Our target was an archaeal DUF190 domain-containing protein: MNKIRTGALISFKVAGKNNHTKINRFCRDFYGYNDKSNKGKYIYKRDGFLNRYPHIKVQRGLIIIRIEDAEEIITLLEKYDAEIFMREIILLHADTEALNRSLNEKHTKKHMLNELE

We started from this 87-residue minibinder: DELEERLRAFLKEHGFDQIDVDALFFPLDDETVLTVFLFEIRRAGDSPSAPGKFLAVLHTSKDKDSLDEVVEAIQRELEAVLEELSQ

Predicted structure:
């Protein structure tokens, strides 16, 4: 399909005022983390809020998502008092393909979770 | 500078005026920077009051990248979508 699609480029920075705990909590909640049990013998990946959406994590604090998901992401970022830059963009084909791959991974992961209960 | 001029010419070849170009810089390590080039463009011939559209090109640069390499990478990223937008 040759349709042009729009997305959201979002850059954000959580206000940290020497508050490493707040920044670390944001990162765990937003990006997820590896949870270690039995003194690190087992590692479980805990998904973050961002994992609910198709996305491109360009780097920490810089993502590309679908335009329809932007409001929910921005609302969460505002709860953490983040400085937010957002621009609606025409997606390049490579970015459209990356978002499509991320969407397919969400469907596969959802199926796997249902099988595990 | 020369990068902006070459990219403006490339956009013009595809039927678009460059209203603005901006860059966001994200250091990745001591020698590597991620740059987000934000192009605000408008179809050539449209009213100056028509709203522009934004394209974002992500480029990771290192000290040894030449201007030609940077320009060609950006052009490659843009080409297909510009042709679709130009109809």
């Amino acid at each position: 399909m040759n349709k042009i699609r729009t997305g959201a480029l979002i850059s954000f920075k959580v206000a940290g005022k020497n508050n490493h705990t707040k920044i670390n909590r944001f990162c765990r909640d937003f990006y997820g983390y590896n949870d270690k049990s039995n003194k690190g013998k087992y590692i479980y990946k805990r998904d973050g809020f961002l994992n609910r959406y198709p996305h491109i994590k360009v780097q920490r604090g810089l993502i590309i998502i679908r335009i329809e998901d932007a409001e929910e992401i921005i609302t969460l970022l505002e709860k953490y008092d983040a400085e937010i830059f957002m621009r609606e963009i025409i997606l390049l084909h490579a970015d459209t393909e990356a978002l499509n791959r991320s969407l397919n991974e969400k469907h596969t992961k959802k199926h796997m979770l249902n099988e595990l209960e | 500078d020369e990068l902006e001029e070459r990219l403006r010419a490339f956009l013009k070849e595809h039927g678009f005026d460059q209203i603005d170009v901006d860059a966001l810089f994200f250091p990745l390590d001591d020698e590597t920077v991620l740059t987000v080039f934000l192009f605000e463009i408008r179809r050539a011939g449209d009213s100056p009051s028509a709203p522009g559209k934004f394209l974002a090109v992500l480029h990771t640069s290192k000290d040894k990248d030449s201007l030609d390499e940077v320009v060609e990478a950006i052009q490659r990223e843009l080409e297909a979508v510009l042709e679709e937008l130009s109809q």

The site lay mostly on the target's strands. It offered hydrophobic side chains, including Leu9, Val58, Leu62, Phe85, Ile89 and Ile90, alongside polar Gln59 and positively charged Arg87, with Leu92 and His93 just beyond. The binder faced it with three strands and its second helix. Every structure and binding effect here was computed, and none was measured. A script chose the mutations, all in the binder, and applied each set to the current lead.

## Round 1

We began with p.Phe26Arg/p.Leu28Tyr/p.Leu34Lys/p.Ala56Pro. Phe26 rested on target Gln59 and Leu62, both leucines met Gln59 (Leu28 only faintly), and Ala56 sat against target Ile89.

Following these mutations, the predicted complex was far less stable, with no reliable pose. Two charges near a hydrophobic patch and a proline within a strand were all plausible causes.

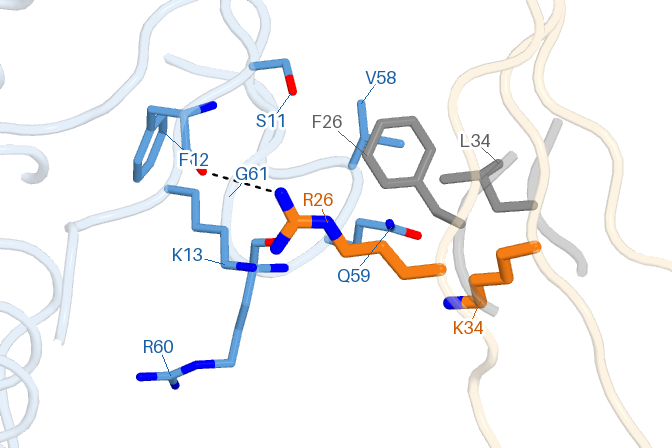
Binder p.Phe26Arg/p.Leu34Lys near target Val58, Gln59 and Arg60, with old side chains gray, new ones orange and target residues blue. Only one of the repeated predictions is pictured each time, with dashes for its possible hydrogen bonds; the description keeps to bonds found in a majority of the models.

## Round 2

Next came p.Leu24Val/p.Val36Lys/p.Phe54Trp/p.Glu84Gln. Leu24 touched target Phe85, Val36 grazed target Leu9 and Leu62, Phe54 covered target Arg87 and Ile89, and Glu84 hydrogen-bonded to target His93.

This variant was predicted to bind far worse and could not be placed with confidence. Burying Lys36 may have been costly, though its effect was not isolated.

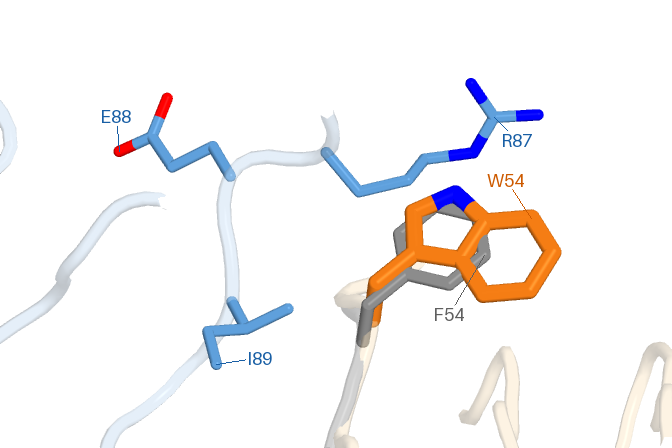
Binder p.Phe54Trp beside target Arg87, Glu88 and Ile89.

## Round 3

The mutation p.Asp22Glu lengthened a first-strand acid that had no lasting target contact.

Our model suggested that it left recognition of the target about the same. Glu22 formed a salt bridge with target Arg87, but exposed ion pairs compete with water and may bring little net gain. We kept Asp22.

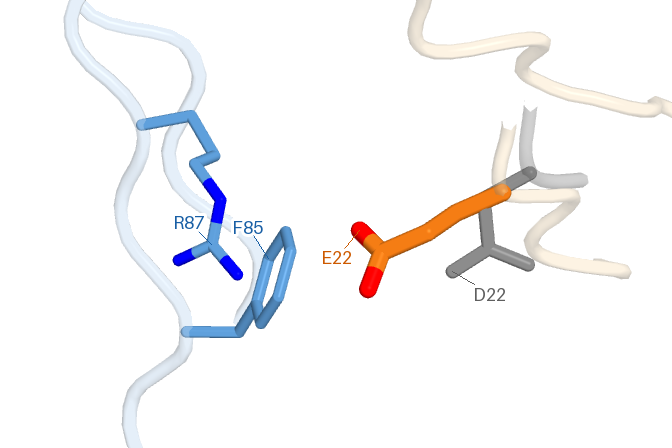
Binder p.Asp22Glu near target Phe85 and Arg87.

## Round 4

Along the same strand, p.Leu28Asn replaced a leucine that just brushed target Gln59.

With it introduced, the computed affinity held steady. Asn28 made equally faint contact, suggesting a peripheral position, and we kept the leucine.

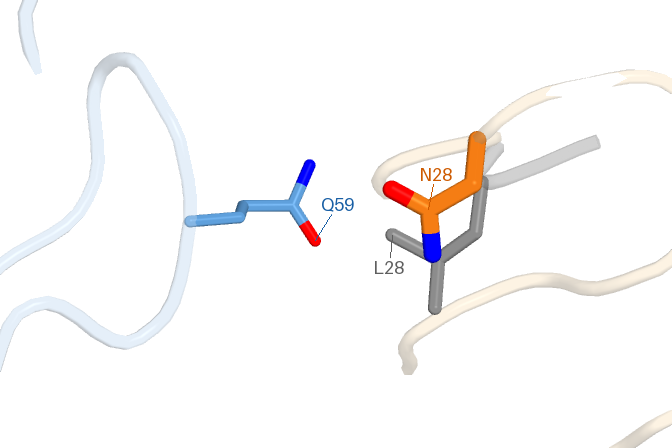
Binder p.Leu28Asn beside target Gln59.

## Round 5

In p.Phe54Met/p.Ala56Ile/p.Val57Arg/p.Glu84Gln, three mutations fell on the third strand, where the old residues met target Arg87, Ile89 and, marginally, Leu92. The fourth changed the partner of target His93.

Given these mutations, predicted binding dropped sharply, and no dependable pose emerged. Extra bulk at 56 and 57 may have crowded the strand.

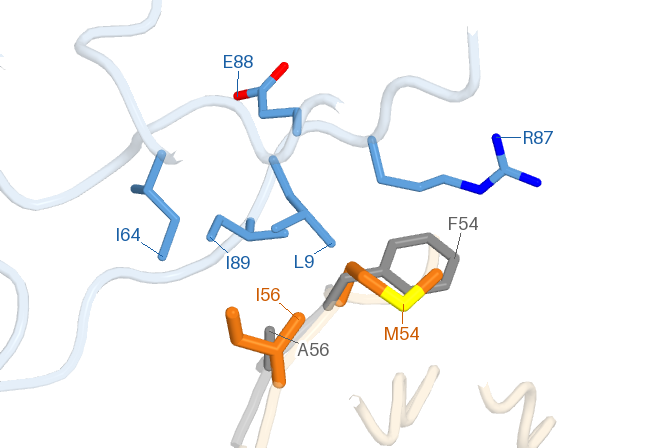
Binder p.Phe54Met/p.Ala56Ile near target Leu9, Arg87 and Ile89.

## Round 6

We then tried p.Leu34Asn/p.Leu55Ile/p.Ala56Val/p.Glu84Lys, at positions contacting target Gln59, Ile90, Ile89 and His93, respectively.

Following this change, the modelled complex was much less stable. Asn34 only skimmed target Val58, Ile55 moved to target Leu92, and Val56 added target Leu9. Lys84 traded target His93 for Ile4 and the Asn2 backbone, while binder Leu24 lost target Phe85. The new contacts apparently did not repay the losses.

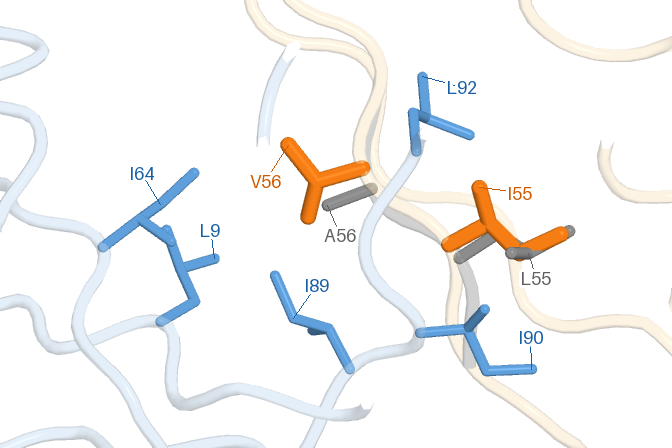
Binder p.Leu55Ile/p.Ala56Val among target Leu9, Ile89, Ile90 and Leu92.

## Round 7

The set p.Phe54Arg/p.Leu55Met/p.Ala56Val/p.Glu84Asp altered the stretch lying against target Arg87, Ile89 and Ile90, plus the acid bonded to target His93.

The variant bound far worse, by our prediction. Arg54 kept the old contacts and bonded to the target's Glu88 backbone, but its charge sat near Arg87, probably causing repulsion. Val56 again reached target Leu9, whereas Met55 and Asp84 scarcely reached the target at all.

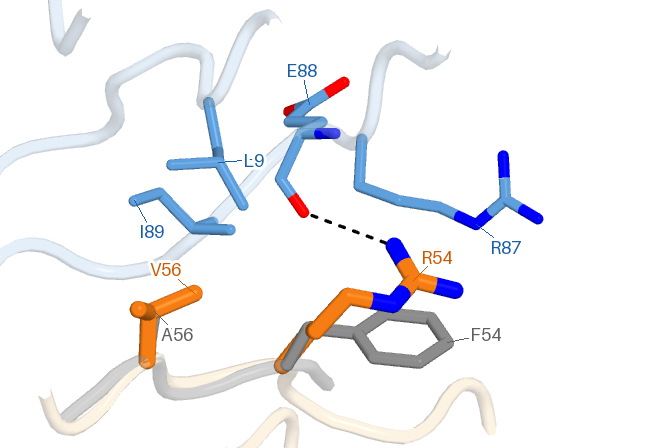
Binder p.Phe54Arg/p.Ala56Val near target Leu9, Arg87, Glu88 and Ile89.

## Round 8

Here p.Phe54Trp came alone. Phe54 lay against target Arg87 and Ile89 and shared a backbone hydrogen bond with target Ile90.

Our model suggested that this enhanced recognition, and the variant became the current lead. Trp54 preserved those contacts, and binder Asp22 gained a salt bridge to Arg87. The broader ring probably covered the arginine and isoleucine more fully, a benefit hidden by its companions in round 2.

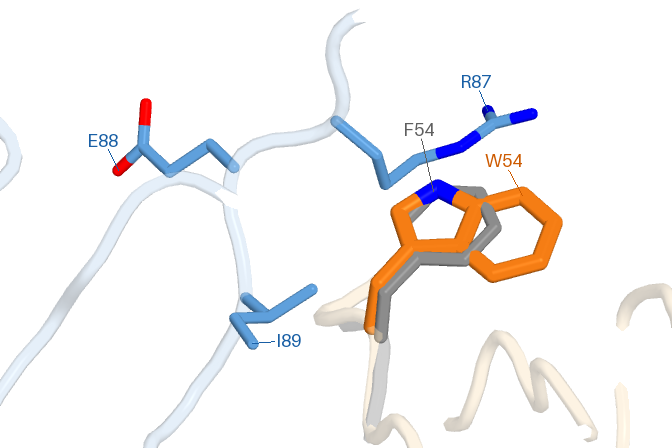
Binder p.Phe54Trp against target Arg87, Glu88 and Ile89.

## Round 9

Onto the Trp54 design went p.Phe26Val/p.Leu34Met/p.Leu38Arg/p.Val81Ile. Phe26 and, loosely, Leu34 met target Gln59 and Leu62, Leu38 touched target Phe85, and Val81 touched target Leu92.

With these introduced, predicted affinity fell steeply and the pose became uncertain. Losing the ring at 26 and putting a charge beside Phe85 were reasonable suspects.

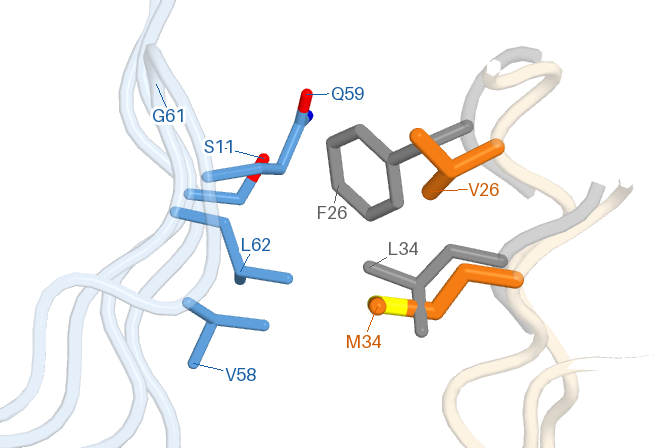
Binder p.Phe26Val/p.Leu34Met, overlaid on the earlier pose, near target Val58, Gln59 and Leu62.

## Round 10

The set p.Phe26Thr/p.Leu34Thr/p.Lys53Val/p.Leu78Tyr revisited the pair near target Gln59 and Leu62. Lys53 lay on target Ile90, and Leu78 grazed target Leu92.

Given these mutations, computed binding dropped. Positions 26 and 34 both hydrogen-bonded to Gln59, Val53 retained Ile90, and Tyr78 settled against Leu92. Neighbouring residues gained contacts too, but position 26 lost Leu62, which may have mattered more.

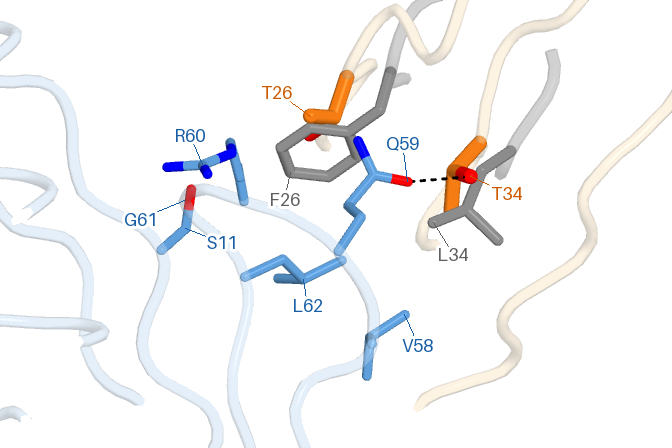
Binder p.Phe26Thr/p.Leu34Thr around target Val58, Gln59 and Leu62.

## Round 11

With p.Ala56Gly, we removed the methyl group that rested on target Ile89.

Following this mutation, the predicted complex was less stable. Gly56 only skimmed target Ile89, Ile90 and Leu92, although binder Leu85 gained contact with Ile90. The methyl probably filled a small space, and glycine may also have loosened the strand.

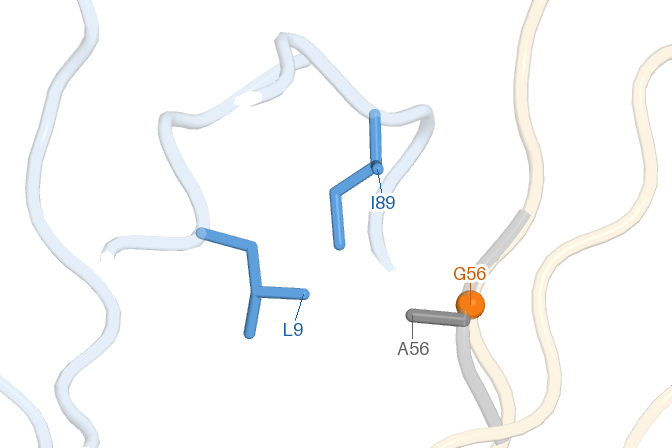
Binder p.Ala56Gly beside target Leu9 and Ile89.

## Round 12

Next was p.Phe26Leu/p.Leu38Gly/p.Leu55Ile/p.Glu84Pro. On the target, the three strand residues contacted Gln59, Leu62, Phe85 and Ile90, while the helical glutamate met Ile4 and His93.

This variant was expected to bind far worse, and its placement was unresolved. Glycine presumably removed packing against Phe85, and proline may have distorted the helix.

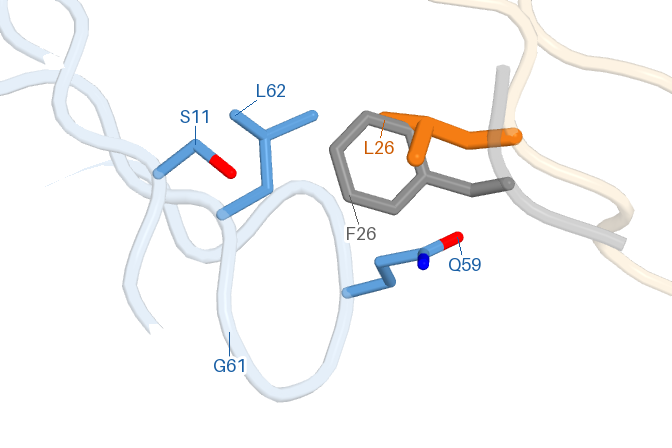
Binder p.Phe26Leu near target Ser11, Gln59 and Leu62.

## Round 13

Then came p.Lys53Gln/p.Trp54Arg/p.Glu77Gln/p.Val81Ile. The first two positions covered target Arg87, Ile89 and Ile90, while Val81 and, faintly, Glu77 met target Leu92.

Our model suggested that this greatly hindered recognition. The binder shifted, with Gln53 and Ile81 keeping their partners and Gln77 making no lasting contact. Arg54 lost Ile89 and again sat near Arg87, pointing to repulsion and lost aromatic packing.

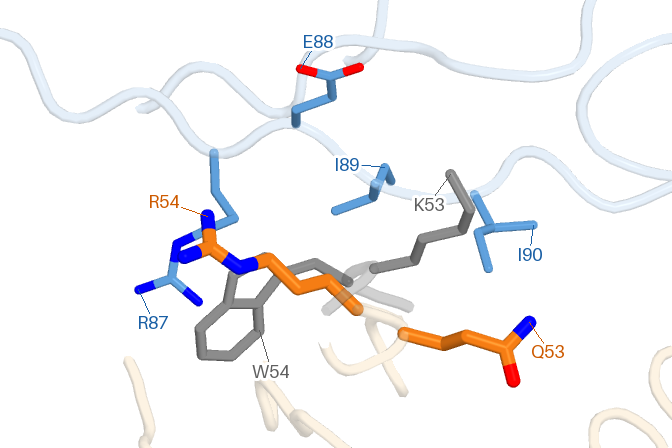
Binder p.Lys53Gln/p.Trp54Arg along target Arg87, Ile89 and Ile90.

## Round 14

The mutation p.Asp22Glu returned, now with Asp22 already paired with target Arg87.

With it introduced, modelled affinity stayed about level. Glu22 made the same salt bridge, so either acid seemed adequate, and Asp22 remained.

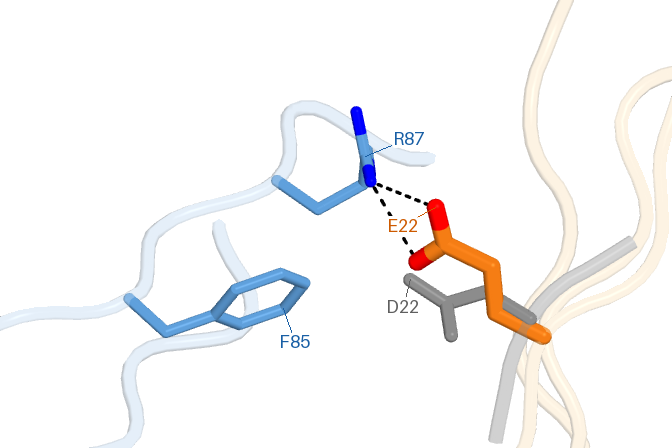
Binder p.Asp22Glu beside target Phe85 and Arg87.

## Round 15

In p.Leu24Tyr/p.Phe26Leu/p.Leu38Ala/p.Leu78Pro, both leucines on target Phe85 changed, along with the ring on target Gln59 and Leu62 and a helical leucine grazing target Leu92.

Given this set, predicted binding dropped steeply, leaving no trustworthy pose. Reshaped hydrophobic packing and a helix-breaking proline could each have contributed.

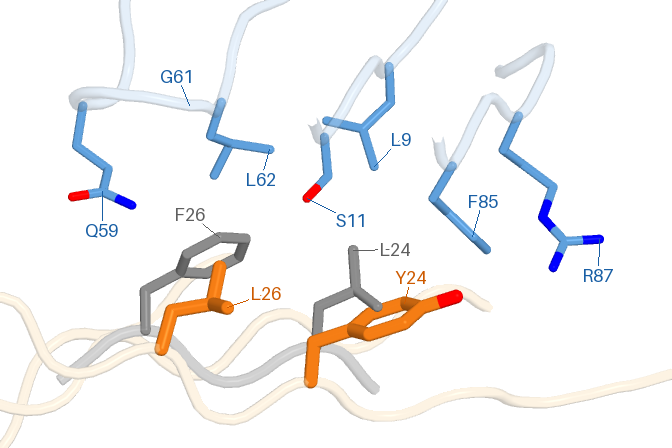
Binder p.Leu24Tyr/p.Phe26Leu, overlaid on the earlier pose, near target Gln59, Leu62 and Phe85.

## Round 16

The single mutation p.Phe26Asn put a small amide in place of the ring on target Gln59 and Leu62.

Following it, the computed complex was far less stable. Asn26 still met Gln59 but lost Leu62, our clearest evidence that this position needed to supply hydrophobic cover.

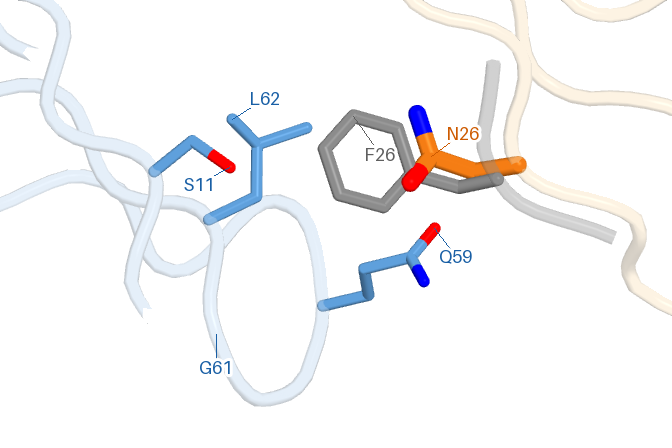
Binder p.Phe26Asn near target Ser11, Gln59 and Leu62.

## Round 17

We moved to p.Ile19Leu/p.Leu58Phe/p.Val81Ile/p.Ser86Ala. Binder Leu58 touched target Val58, and Val81 touched target Leu92. The other two had no stable target contact.

The variant was predicted to bind better and became the current lead. Phe58 spanned target Val58 and Leu9, Ile81 kept Leu92, and positions 19 and 86 stayed off the interface. Binder Ile41 gained target Ile90, and Glu84 added target Leu92 and the His93 backbone, while binder Phe26 and Leu55 eased off Gln59 and Ile90, respectively. The new ring plausibly filled hydrophobic space, but we could credit only the whole set.

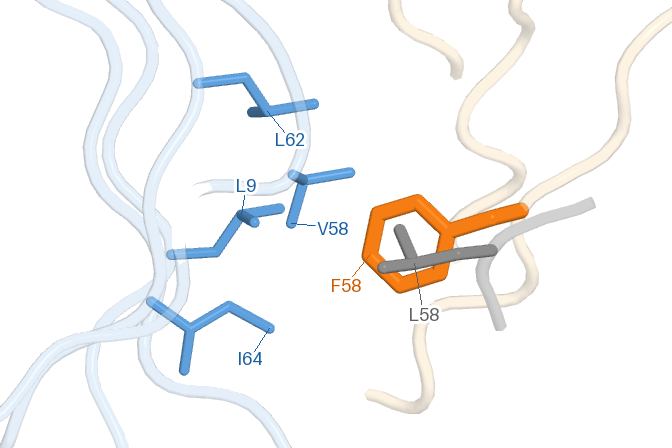
Binder p.Leu58Phe among target Leu9, Val58, Leu62 and Ile64.

## Round 18

That design received p.Phe16Met/p.Leu38His/p.Ala56Val/p.Leu85Glu. Phe16 brushed target Met1, and the others lay against target Phe85, Ile89 and Ile90, respectively.

Our model suggested that recognition was severely hindered, and it found no convincing pose. Polar side chains at 38 and 85 probably suited their hydrophobic partners poorly.

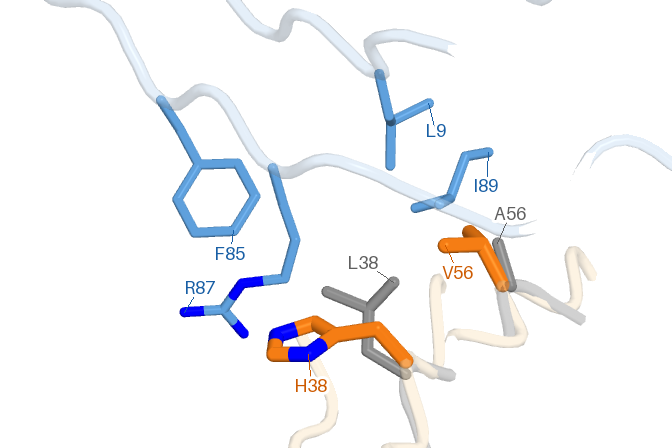
Binder p.Leu38His/p.Ala56Val, overlaid on the earlier pose, near target Leu9, Phe85 and Ile89.

## Round 19

In p.Phe16Tyr/p.Leu55Ile/p.Glu79Ala/p.Ala80Pro, the old Phe16 grazed target Met1, Leu55 grazed target Ile90 and Leu92, and the two helix residues had no regular target partner.

With these introduced, predicted affinity fell. Tyr16 made no lasting contact, and Ile55 settled on Ile90 while binder Ile41 left it. Binder Glu84 lost a hydrogen bond to target His93, perhaps because Pro80 disturbed the helix.

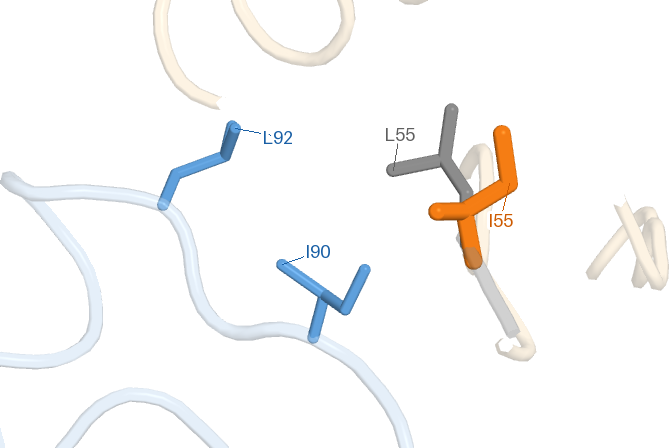
Binder p.Leu55Ile beside target Ile90 and Leu92.

## The resulting design

The best design came from round 17 and carried p.Ile19Leu/p.Phe54Trp/p.Leu58Phe/p.Val81Ile/p.Ser86Ala. It was predicted to bind far better than the start, through a confidently modelled interface.

Its sequence was: DELEERLRAFLKEHGFDQLDVDALFFPLDDETVLTVFLFEIRRAGDSPSAPGKWLAVFHTSKDKDSLDEVVEAIQRELEAILEELAQ

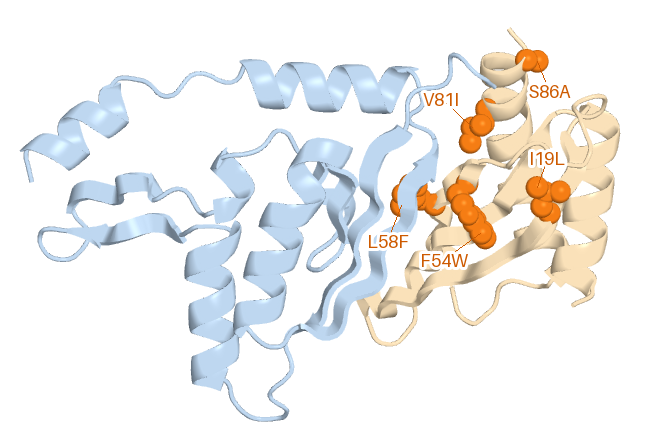
The whole final complex, with the target pale blue, the binder pale orange and side chains that differ from the start as orange spheres.

So what did this target want? The predictions favored a hydrophobic sheet bearing aromatic side chains. The firmest evidence supported Phe26 on target Leu62, and Trp54 over target Arg87 and Ile89 with its backbone bonded to Ile90. Phe58 on target Leu9 and Val58 had support only as part of a group. At 56, alanine did better than glycine, while larger residues appeared only in unfavorable combinations.

Around that core, the favored design kept Leu24 and Leu38 on target Phe85, Ile41 and Leu85 on target Ile90, Ile81 on target Leu92, and Glu84 bonded to target His93. Either acid served at 22. The predictions argued against a small polar residue at 26 and, less directly, against positive charge beside target Arg87, charges on hydrophobic patches, and prolines within the binder's third strand or second helix. They gave little reason to trade hydrophobic fit for extra polar contacts.